The binder covers a helix of its target, a DnaB-like N-terminal domain protein from an Acidobacteriota bacterium, along with the loops at either end of that helix. The surface mixes exposed hydrophobic side chains with charged ones, and the 63-residue minibinder meets it with an N-terminal loop and two helices. All structures and changes in binding described here come from computational prediction, not laboratory measurement.

Target sequence: MDEAERHLSTAEMERSLLAALCASALDPQTHAEILERLAVHTYANPDHKVIFGALLKMPRASAQHIRETLSARLTLLGFPDIDVEPIFELAPPSPERIRTLLHQLSR

Starting binder sequence: MPRFPRRDGAFRTRAAQRSFIRQGFRYFLKLIEYREEGLMSDEEFEEEFEDALRLFVENYLAM

Predicted structure:
């Protein structure tokens, strides 16, 4: 029985791609593709839109550095209640998974 | 970069106001650290520092 095939909601896809942006190992080309897609995406979860905007101004650093800084920037933006833990609880998607997610969001 | 809408009432309590001030200074110190570590260029740092300062002052005055 194969339970590995999962269908993600749009909000879950958003969260997975945001987690990928927070990973330090992502190659620059894939990172840029995620940024391009998420910049034009219509967000199902409005908190994810705010998180994306906050991430755009942050340098690519370790997940720990991003985690410490992201919450502070969200607070400055006026969103102290946004919980970033769901982003950092998720294992970053594999490059193959990222390609699939980008294709699914492009629809 | 377009401004994101601020949530109404986010900083109404004294505790929330103190947390905002603490988080703002934490963010400024992190930006300085990033520049010193070579993670931001001088140009990137100055742009983000000015933006963060504007957001800090705007939210502080709205308290």

Each design is made from, and compared with, the parent sequence, meaning the best one so far.

## Position 52

The variant with arginine in place of the binder's Ala52 is predicted to have much lower affinity. This alanine, in the second helix, only grazes target Leu76. With arginine no reliable complex emerges, perhaps because a long cation fits poorly beside that leucine and target Arg73.

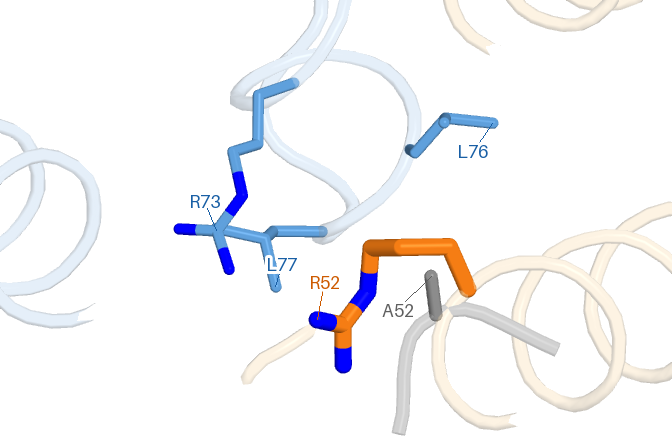
Arginine (orange) in place of binder Ala52 (gray), with target Arg73, Leu76 and Leu77 (blue). Only one of the repeated predictions is pictured each time, with dashes for its possible hydrogen bonds; the description keeps to bonds found in a majority of the models.

## Positions 4, 6 and 27

Leucine in place of binder Phe4, lysine in place of Arg6 and glutamine in place of Tyr27 together appear highly detrimental to predicted binding. In the parent, Phe4 brushes target Phe79, Arg6 rests on Gly78, and Tyr27 spans Thr69, Ala72, Arg73 and Leu76. The variant cannot be placed with confidence. Losing the broad tyrosine ring is a plausible cause, though this design does not isolate it.

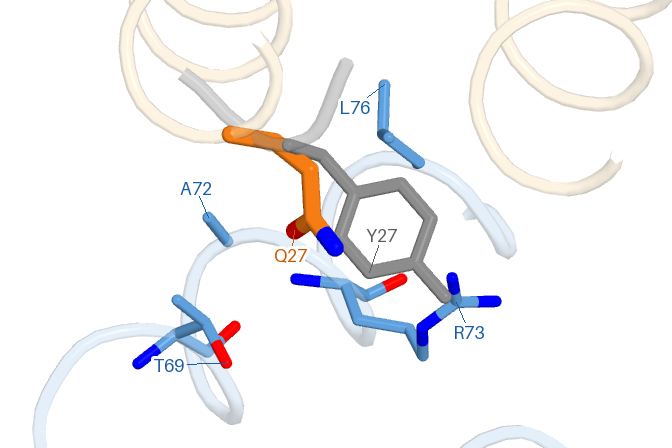
Glutamine in place of binder Tyr27, with target Thr69, Ala72, Arg73 and Leu76.

## Position 11

With leucine in place of binder Phe11, predicted binding is far worse than the parent's. The phenylalanine, in the N-terminal loop, lies against target Gly78 and Pro80, and leucine yields no dependable binding mode. A flat ring probably suits the exposed backbone and proline better than a branched chain does.

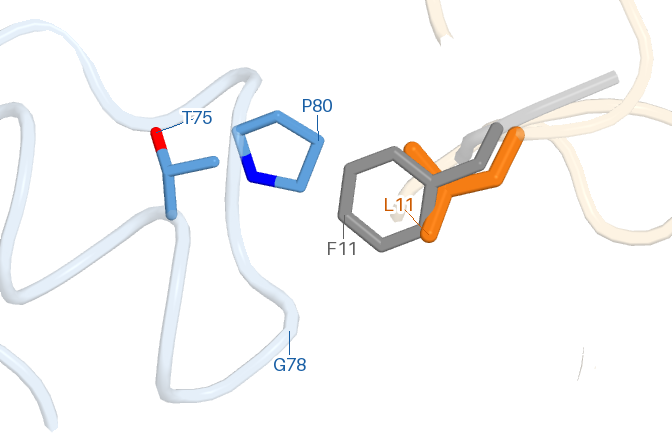
Leucine in place of binder Phe11, with target Thr75, Gly78 and Pro80.

## Position 26

Tyrosine in place of binder Arg26 is classed as affinity-enhancing in the prediction. The arginine, in the first helix, hardly reaches target Glu68, whereas tyrosine hydrogen-bonds to that residue's backbone. Binder Arg6 also gains contact with target Phe79. A defined hydrogen bond seems more useful here than a loosely placed opposite charge, and the replacement is carried forward.

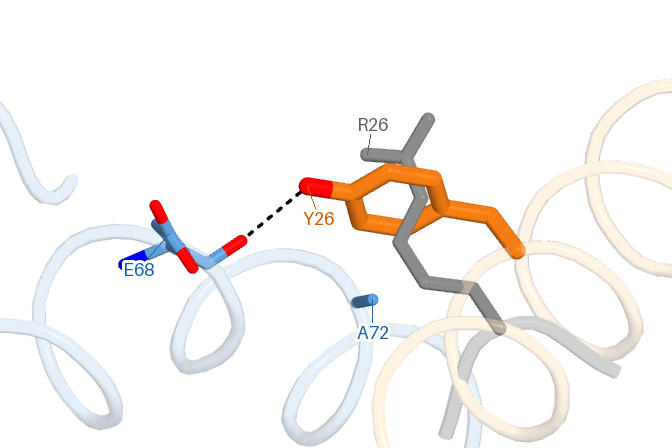
Tyrosine in place of binder Arg26, with target Glu68 and Ala72.

## Position 19

Asparagine in place of binder Ser19 appears beneficial to modelled binding and joins the parent sequence. The serine, in the first helix, has no consistent partner, and asparagine just reaches target Thr75. Binder Glu48 meanwhile loses its salt bridge to target Arg73, so the contacts do not readily explain the gain.

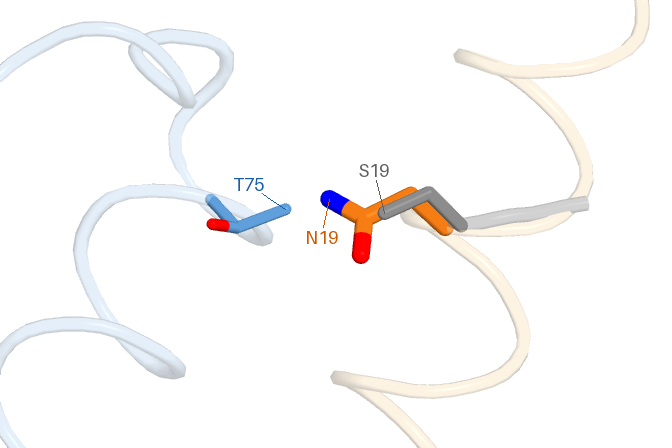
Asparagine in place of binder Ser19, with target Thr75.

## Positions 11, 34 and 48

With tryptophan in place of binder Phe11, phenylalanine in place of Tyr34 and arginine in place of Glu48, predicted binding roughly equals the parent's. Tryptophan retains target Gly78 and Pro80 and adds Thr75. Position 34 keeps His65 and gains Pro59, but gives up Thr69 and the hydrogen bond to Glu68, while position 48 moves from Pro59 to Lys57. Gains and losses may cancel, and the parent is retained.

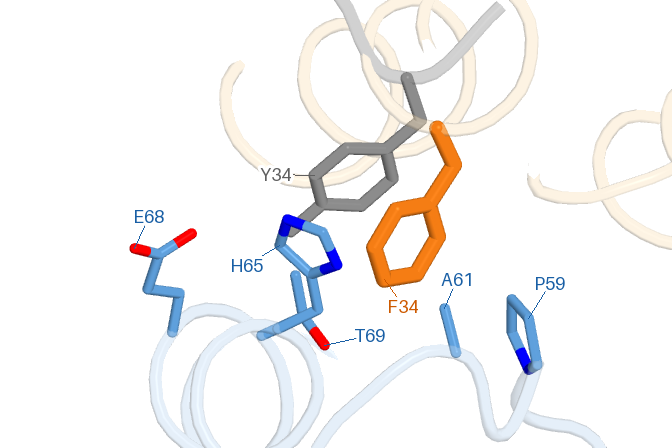
Phenylalanine in place of binder Tyr34, with target Pro59, His65, Glu68 and Thr69.

## Position 24

The variant with phenylalanine in place of binder Gly24 is predicted to have lower affinity. The glycine, in the first helix, scarcely meets target Leu76. The new ring sits against that leucine, but binder Phe56 loses its own contact there, which suggests that the added bulk displaces a useful neighbour.

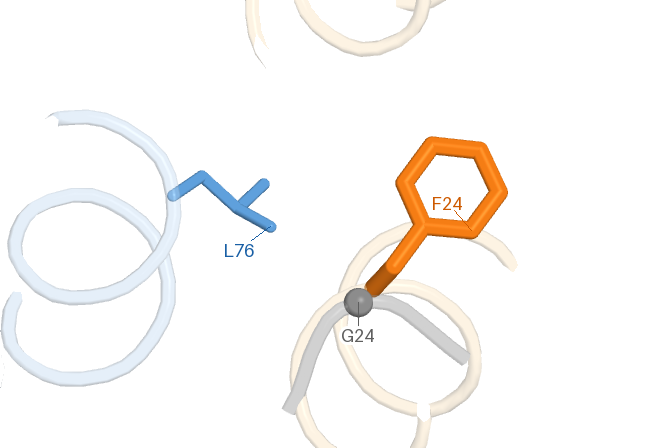
Phenylalanine in place of binder Gly24, with target Leu76.

## Position 40

Isoleucine in place of binder Met40 appears favourable for predicted binding and is kept. In the parent, this methionine between the helices makes no lasting contact, whereas isoleucine nestles against target Pro59 and Ala61. Binder Leu31 also reaches Pro59, Tyr34 hydrogen-bonds to the backbone of target His65, and Glu48 meets target Arg73. The stiffer, branched side chain may steady this end of the interface.

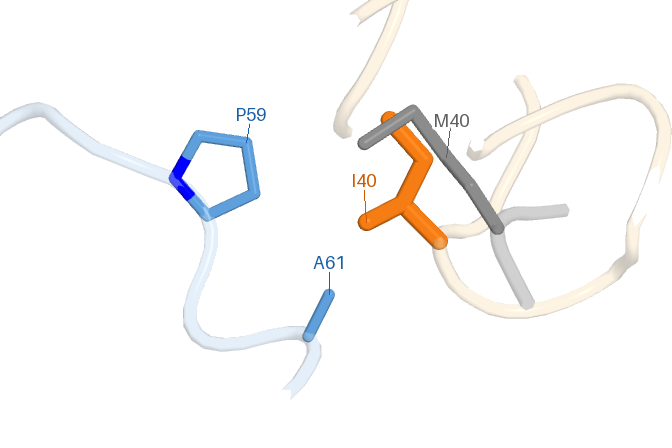
Isoleucine in place of binder Met40, with target Pro59 and Ala61.

## Positions 7, 11 and 40

With methionine in place of binder Arg7, tyrosine in place of Phe11 and leucine in place of Ile40, computed binding falls far below the parent's. Arg7 forms salt bridges with target Asp47 and Asp81, makes a backbone hydrogen bond with Gly78 and lies along Phe79, and methionine preserves none of this. Tyrosine trades Gly78 for a hydrogen bond to the Thr75 backbone, and leucine loses Ala61. The missing charge is a likely contributor, but the effects cannot be separated.

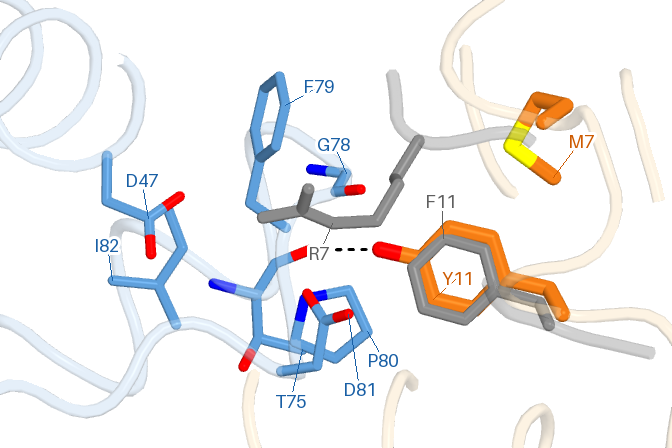
Tyrosine in place of binder Phe11 and methionine in place of Arg7, with target Asp47, Thr75, Gly78, Phe79, Pro80 and Asp81.

## Position 20

Valine in place of binder Phe20 is classed as strongly affinity-lowering in the prediction. From the first helix, the ring covers target Thr75 and Leu76, while valine reaches only Thr75. Binder Arg6 and Ala10 also lose their contacts with target Gly78 and Pro80. Binder Tyr60 newly engages Thr75, but this apparently cannot make up for the lost hydrophobic cover.

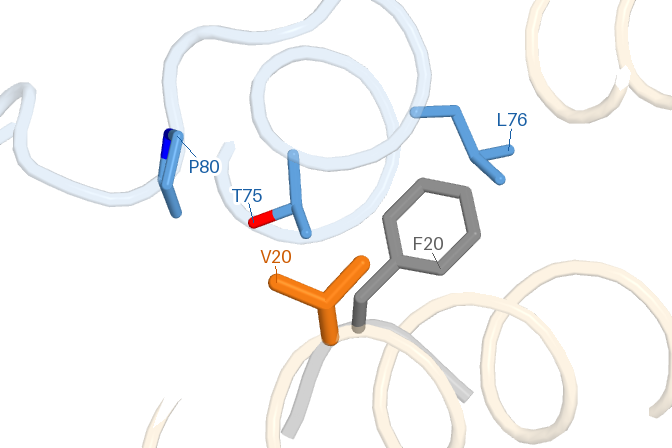
Valine in place of binder Phe20, with target Thr75, Leu76 and Pro80.

## Position 59

Glutamine in place of binder Asn59 appears inconsequential for predicted binding and is not adopted here. The asparagine, late in the second helix, hydrogen-bonds to the backbone of target Leu76, and the longer glutamine finds no stable partner. That bond seems dispensable, or is offset as binder Phe11 gains target Thr75.

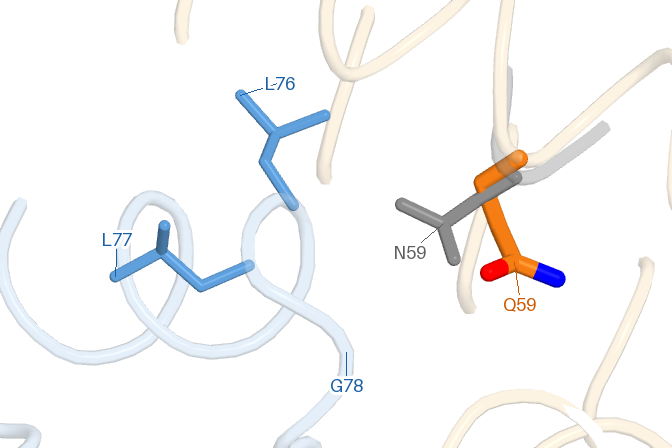
Glutamine in place of binder Asn59, with target Leu76, Leu77 and Gly78.

## Position 50

With glycine in place of binder Glu50, predicted binding is about level with the parent, which stays. Neither residue holds a contact with the target from this point in the second helix, which probably explains the tolerance.

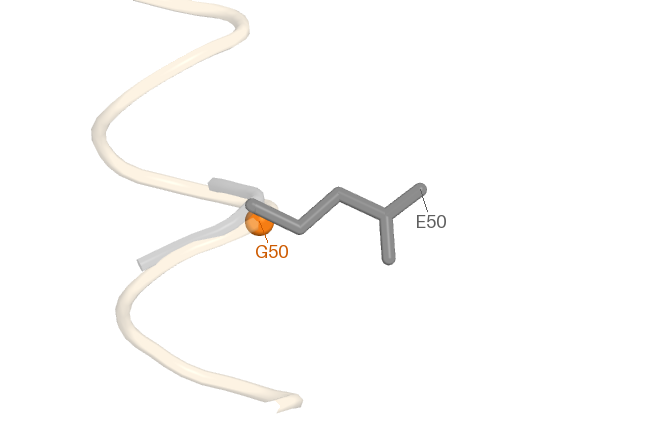
Glycine in place of binder Glu50, with no target residue near enough to be drawn.

## Position 27

The variant with arginine in place of binder Tyr27 is predicted to have much lower affinity. Arginine keeps target Leu76 and hydrogen-bonds to Thr69, but loses Ala72 and brings positive charge close to Arg73. Binder Leu31 and Tyr34 lose contacts too. Repulsion may contribute, although the earlier design containing neutral glutamine here also fares badly, and both lack the aromatic ring.

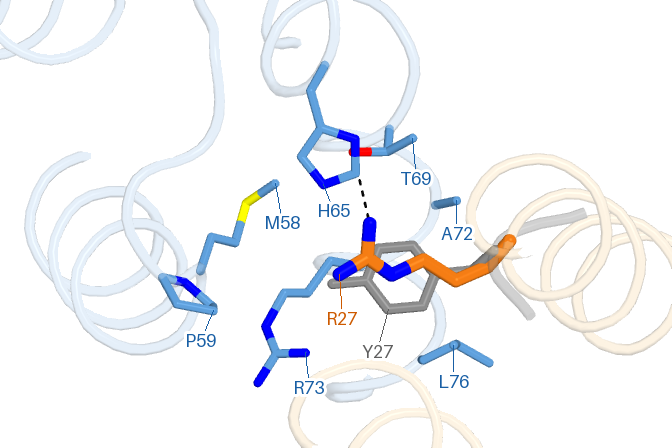
Arginine in place of binder Tyr27, with target Thr69, Ala72, Arg73 and Leu76.

## Position 56

Leucine in place of binder Phe56 appears detrimental to modelled binding. Both side chains reach target Leu76 from the second helix, so the contacts alone do not account for the decline. Phenylalanine may simply fit the space more closely.

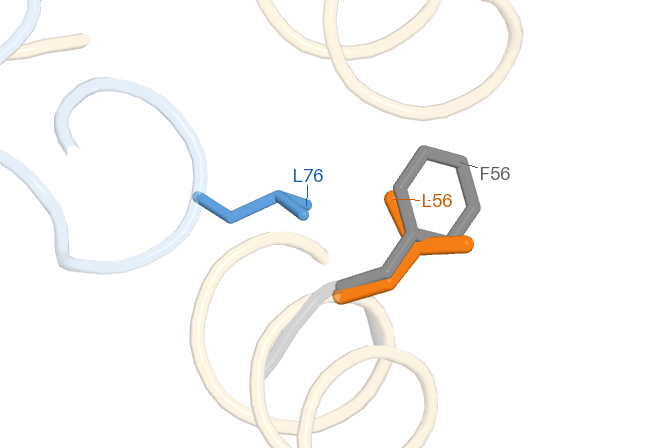
Leucine in place of binder Phe56, with target Leu76.

## Positions 6, 39 and 59

With glycine in place of binder Arg6, serine in place of Leu39 and glutamine in place of Asn59, predicted binding is better than the parent's, and all three are carried forward. Arg6 rests on target Gly78 and Leu39 on His65, while their smaller successors only skim those regions. Glutamine again gives up the bond to target Leu76, and binder Phe11 gains Thr75. Since glutamine alone changes little, the benefit probably involves one or both loop replacements, though the contacts offer no clear reason.

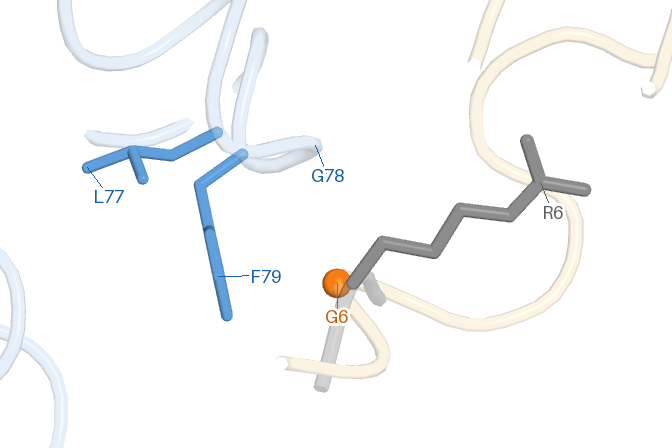
Glycine in place of binder Arg6, with target Leu77, Gly78 and Phe79.

## Positions 7, 34 and 56

The variant with tyrosine in place of binder Arg7, phenylalanine in place of Tyr34 and tryptophan in place of Phe56 is predicted to have much lower affinity. Position 7 still touches target Gly78 but loses its backbone bond there, the Asp47 salt bridge and Phe79. Position 34 loses its bond to Glu68. Tryptophan keeps Leu76, although binder Leu55 no longer reaches it. No single cause is isolated, but both designs lacking Arg7 fare far worse than their parents.

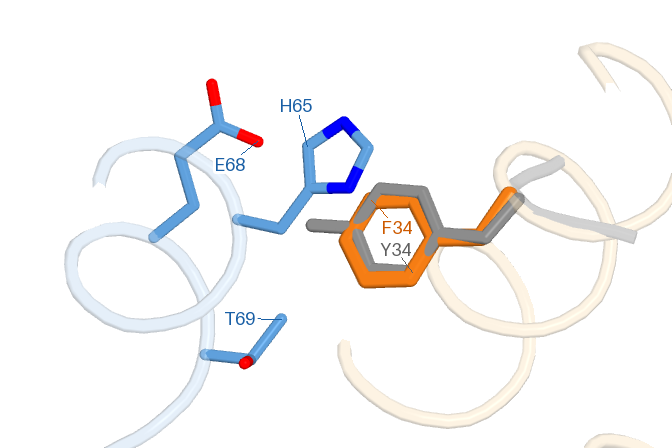
Phenylalanine in place of binder Tyr34, with target His65, Glu68 and Thr69.

## What the predictions favour

The best design carries Gly6, Asn19, Tyr26, Ser39, Ile40 and Gln59. It is predicted to bind far better than the starting sequence, with a confidently modelled interface.

Final binder sequence: MPRFPGRDGAFRTRAAQRNFIRQGFYYFLKLIEYREEGSISDEEFEEEFEDALRLFVEQYLAM

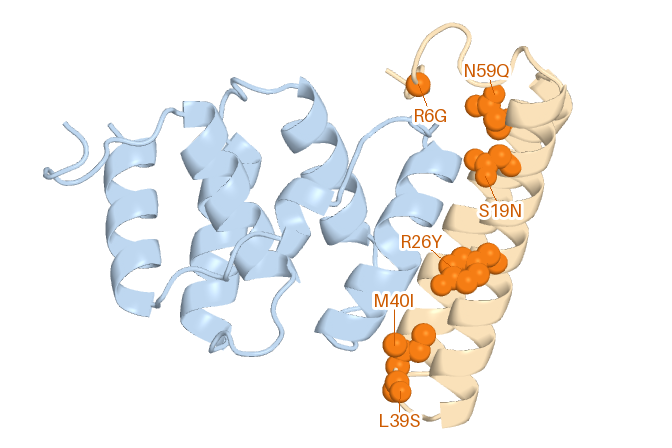
The final complex, with the target in pale blue, the binder in pale orange and side chains that differ from the start as orange spheres.

The predictions favour an aromatic cluster around target Leu76, supplied by binder Phe20, Tyr27 and Phe56. Over the target's Gly78 to Pro80 loop they favour a ring at binder position 11 and, on the evidence of combined replacements only, arginine at 7 reaching target Asp47. At the other end, binder Ile40 suits target Pro59 and Ala61, and Tyr26 suits the Glu68 backbone. The best model also pairs binder Lys30 with target Glu68, and binder Glu48 and Asp51 with target Arg73, though these salt bridges are not tested singly.

The predictions argue against aliphatic substitutes for the binder's rings at 11, 20 and 56, against arginine at 27 or 52 near target Arg73, and against crowding target Leu76 from position 24. Binder positions 50 and 59 appear to leave more freedom.